The target is a carbonic anhydrase from Clostridia, an enzyme that interconverts carbon dioxide and bicarbonate. The site spans exposed strands and neighbouring helices, with a small hydrophobic patch surrounded by charged side chains.

Target sequence: MSRCHACVLTCMDYRIQYPVSRWLENKGLKENYDYIALPGASRNFLSEGKVAMIETSIRLHQIKEVYLIHHEDCGAYGLGNLPVEEQLKRQEEDMRQAAQVIKARYPHLVIHLVFVHLDGSILEV

The starting design, a 65-residue minibinder that meets this site with two helices: SLRERIRRLENRVTDTFQRPIMRRIRRLKNSSDPGERERGQRYFRIMYRIHRAVARLFNRLYDAA

Every structure and binding outcome here comes from computation, with no experiment behind it. Each mutant is made from the running best and compared with it. Residues belong to the binder unless marked as the target's.

The first substitution, K29R, changes a helix 1 lysine with no lasting target contact. Predicted affinity is about the same. R29 forms a salt bridge with target E92, but a new ion pair need not improve an interface, and the starting design stays.

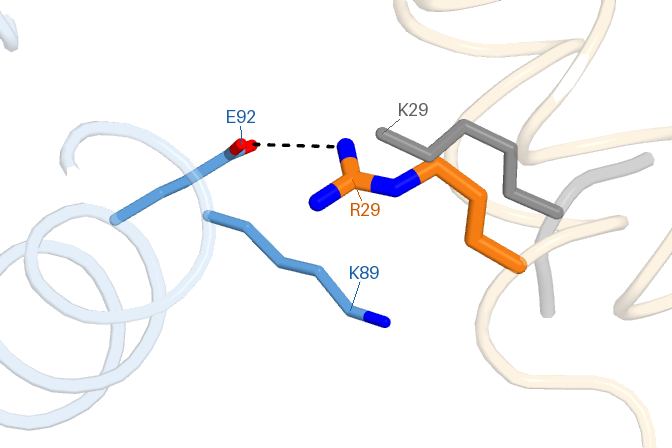
K29R beside target K89 and E92, with the old side chain gray, the new one orange and target residues blue. The close-ups each come from a single predicted structure, whose polar contacts are dashed; the text goes by what most predictions agree on, which may be fewer bonds.

Y48I and Y62T replace two helix 2 tyrosines. Y48 nestles among target V84, E85, L88, H117 and L123 and hydrogen-bonds to that histidine, while Y62 rests against target N26. The predicted loss is large, and the binder cannot be placed reliably. Isoleucine probably lacks the reach and hydroxyl this patch suits, though either substitution could be responsible.

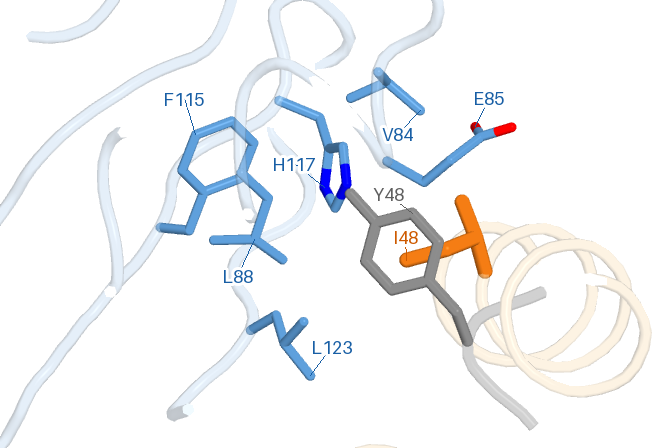
Y48I among target V84, L88, H117 and L123.

R52K and R56K alter helix 2 arginines that both pair with target D119; R52 also contacts target H117, S121 and L123. Predicted affinity is lower. The pose shifts, K52 loses target L123, and K56 disengages. Charge is conserved, so arginine's length and broad hydrogen-bonding group may matter.

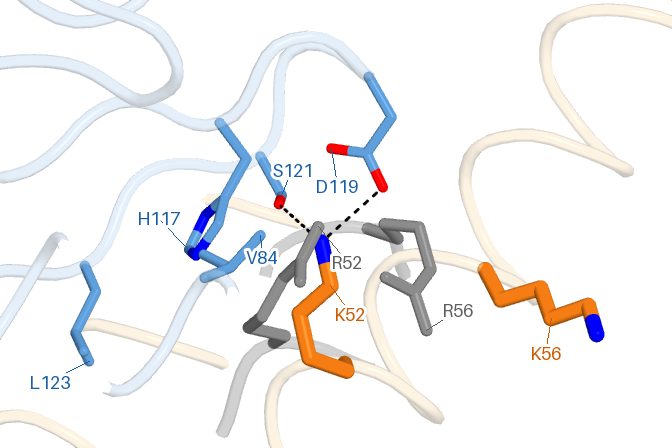
R52K and R56K near target H117, D119, S121 and L123.

On helix 2, H51L changes a residue lying against target L123, and A55E one that grazes target S121, I122 and L123. A large predicted loss follows, with no dependable pose. Glutamate may be too big and too charged so near the strand, but its effect is not isolated.

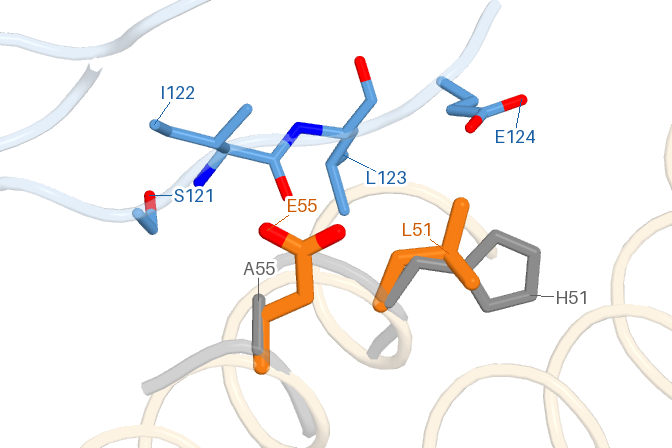
A55E and H51L laid onto the earlier pose, by target S121 to E124.

Y48E alone replaces the tyrosine seated between target L88, H117 and L123. Predicted affinity is far lower, and no clear binding mode emerges. Putting a carboxylate where a ring covered hydrophobic surface, next to target E85, is probably costly.

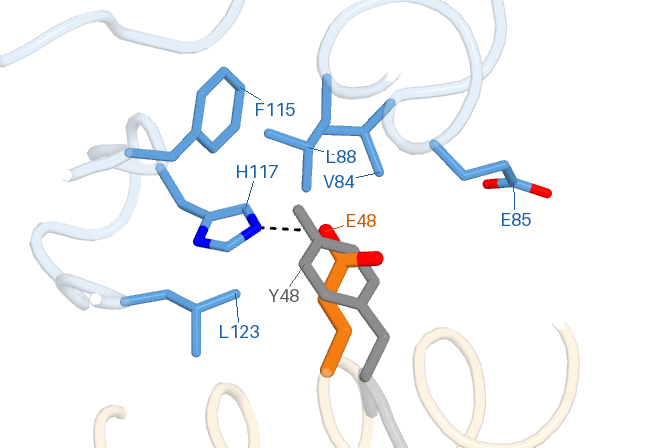
Y48E among target V84, E85, L88, H117 and L123.

E10D and K29R together change two helix 1 residues lacking steady partners. The result is a predicted gain, and both enter the running best. D10 pairs with target K27, while R29 bridges to target E92 and lies against target K89. Since K29R alone was neutral, the shorter acid probably contributes, at least in this combination.

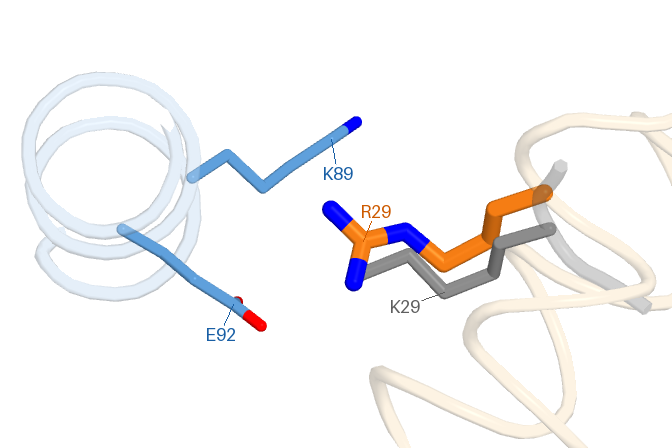
K29R with target K89 and E92.

R29M removes that arginine from between target K89 and E92. Predicted affinity is higher, so M29 is carried forward. It has no steady contact, but Q18 now meets target L123, and A55 and R56 settle against target S121. This resettling may help, as may relief of repulsion from target K89.

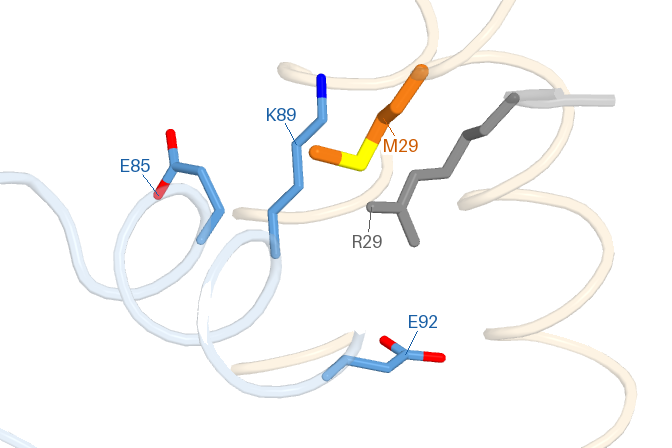
R29M near target E85, K89 and E92.

R26Y replaces a helix 1 arginine that now pairs with target E92, close to the like-charged target R96. It brings a large predicted loss. Y26 still touches target E92, but the salt bridge is gone, as are Q18's contacts with the strand. With methionine at 29, that acid may be left without a positive partner.

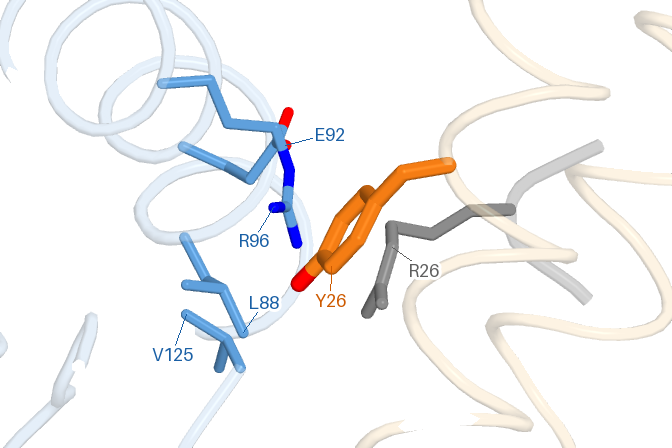
R26Y near target L88, E92, R96 and V125.

R7Q and Y62L act around target N26. R7, on helix 1, hydrogen-bonds to its backbone and touches target K27, while Y62 leans on it from helix 2. Predicted affinity is much lower. Q7 touches target N26, L62 only brushes it, and D10 loses its salt bridge. The larger original side chains may brace this edge.

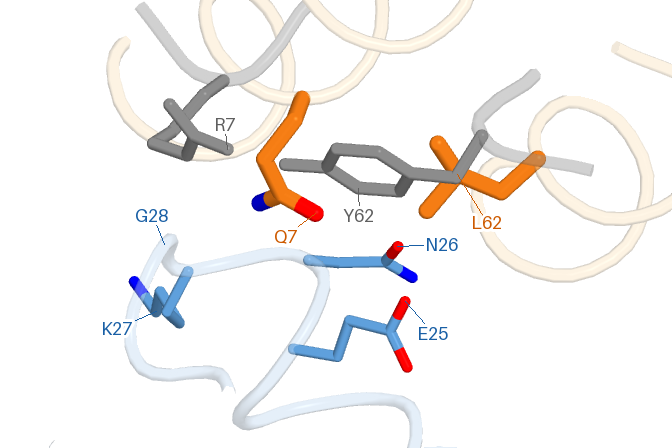
R7Q and Y62L beside target E25 to G28.

The next mutant combines R26Y, M29R and H51M, changing the partner of target E92, an unengaged methionine and the histidine against target L123. This is a predicted gain, and all three join the running best. Y26 spreads over target E92, E93 and R96, R29 takes over the salt bridge, and M51 covers target L123. Tyrosine may be acceptable at 26 once R29 supplies the charge, and methionine may suit a leucine neighbour, but no single substitution can take the credit.

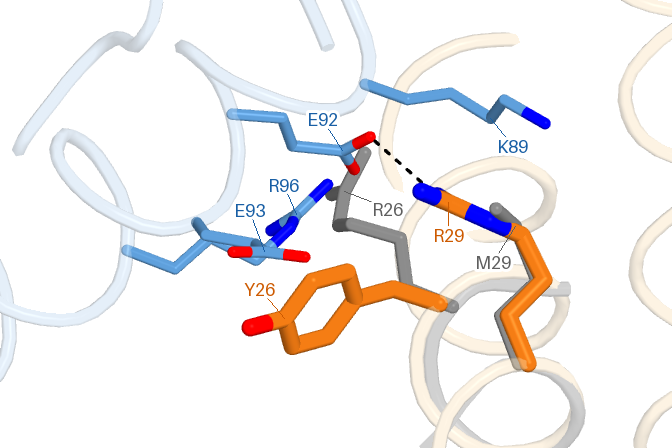
R26Y and M29R by target K89, E92, E93 and R96, with the old binder laid onto the new pose.

M22F, Y48I and R52T change a helix 1 contact with target V125, the central tyrosine and an arginine paired with target D119. The predicted loss is large. The binder adopts a different pose, with F22 on target V101 and I48 against target Q100, V101 and A104. Losing two helix 2 anchors plausibly releases the original site.

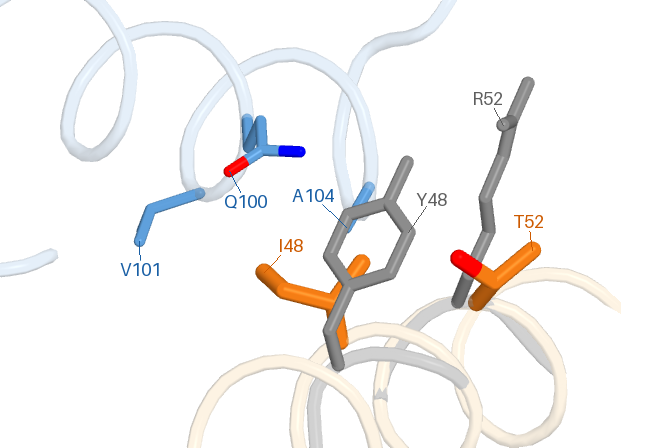
Y48I and R52T by target Q100, V101 and A104, with the old binder laid onto the new pose.

R3K, R19E and M51Y come together. On helix 1, R3 hydrogen-bonds to target N26, while R19 pairs with target E124 and contacts target V125 and the target I111 backbone; M51 covers target L123. Predicted affinity is far lower, leaving the pose uncertain. Charge reversal beside target E124 is a likely cause, though Y51 could also crowd the strand.

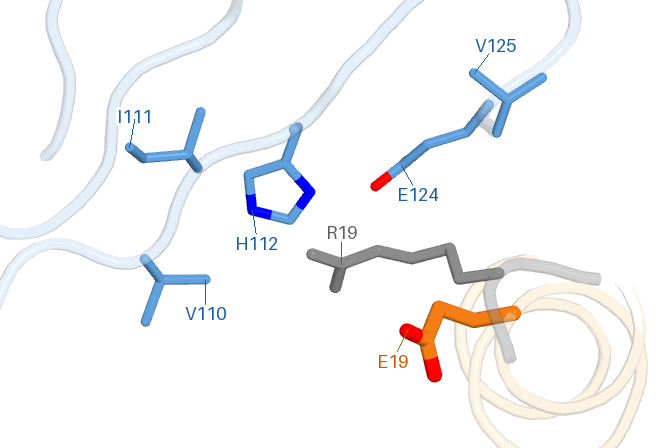
R19E laid onto the earlier pose, near target I111, E124 and V125.

M22L, Y48M and R52T again alter the residues facing target V125, the hydrophobic patch and target D119. A large predicted loss results, without a trustworthy placement. Methionine probably cannot reproduce the tyrosine's flat ring and hydrogen bond, nor threonine the arginine's salt bridge.

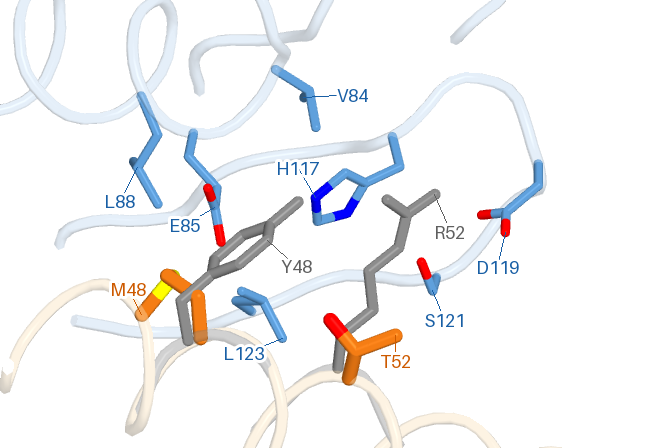
Y48M and R52T laid onto the earlier pose, near target L88, H117, D119 and L123.

Q41F replaces a helix 2 glutamine hydrogen-bonded to target K89. Predicted affinity is lower. F41 lies along the lysine but loses that bond, suggesting that a polar partner suits this spot better.

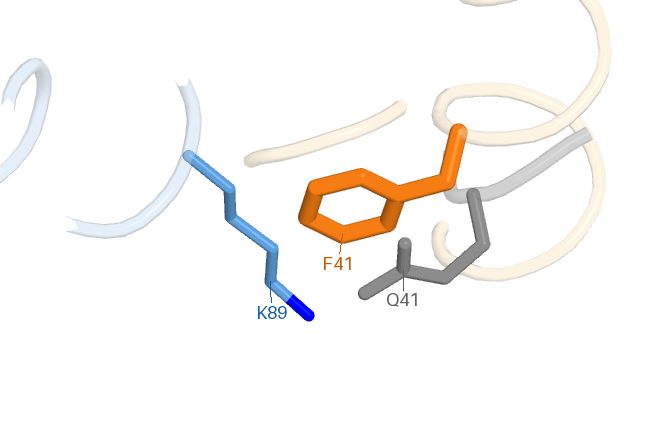
Q41F beside target K89.

Y26S and Y62N shrink the tyrosine over target E92, E93 and R96 and the one against target N26. Together they give a large predicted loss. S26 reaches only target R96, with a hydrogen bond, and N62 still touches target N26. Reduced surface coverage is the likely cost.

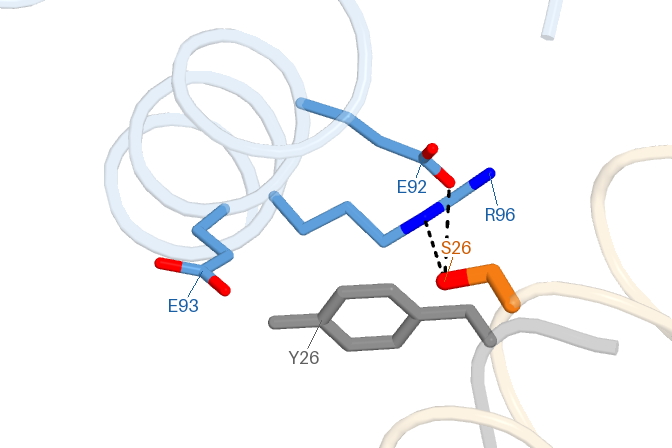
Y26S near target E92, E93 and R96.

R7N and A55Y change the arginine along target K27 and G28 and the alanine skimming target S121 to L123. Predicted affinity is much lower, and the model finds no convincing pose. Tyrosine may not fit against the strand, although shortening R7 could also contribute.

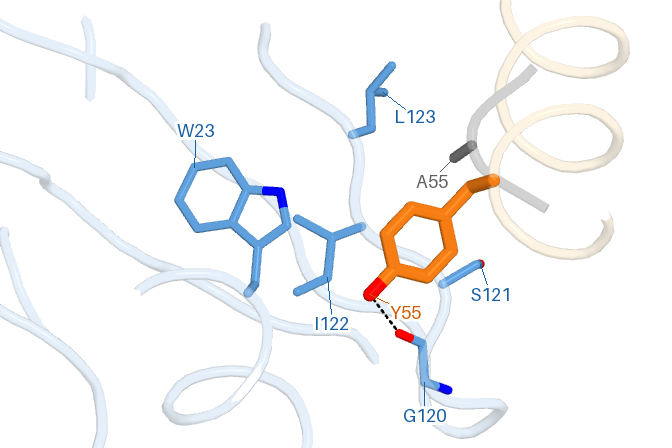
A55Y laid onto the earlier pose, near target W23 and G120 to L123.

The best design overall carries E10D, R26Y, K29R and H51M, with a confidently modelled interface and a large predicted gain over the start.

Final sequence: SLRERIRRLDNRVTDTFQRPIMRRIYRLRNSSDPGERERGQRYFRIMYRIMRAVARLFNRLYDAA

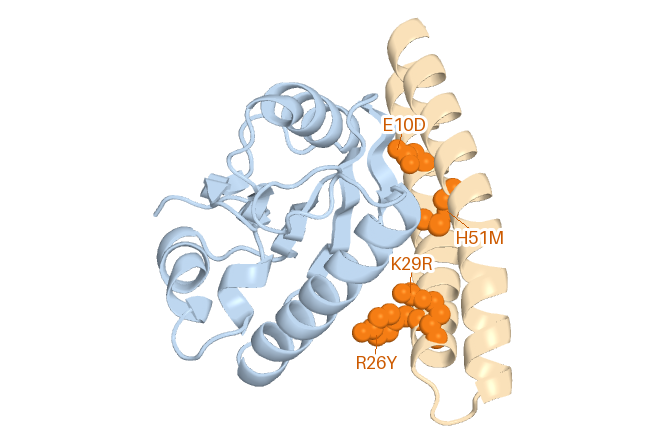
The final complex, target pale blue and binder pale orange, with side chains that differ from the start as orange spheres.

The predictions favor a binder centred on helix 2, with Y48 against target L88, H117 and L123, flanked by hydrophobic F44 and M51. Around this core they favor complementary charges: arginines at 52 and 56 for target D119, R19 for target E124, D10 for target K27, and an arginine at 26 or 29 for target E92. At the edges they prefer polar Q41, long R7 and aromatic Y62, and Y26 is favored only alongside R29 and M51. They argue against replacing Y48, enlarging A55, reversing the charge at 19 or trimming the outer tyrosines, although much of that evidence comes from combined substitutions.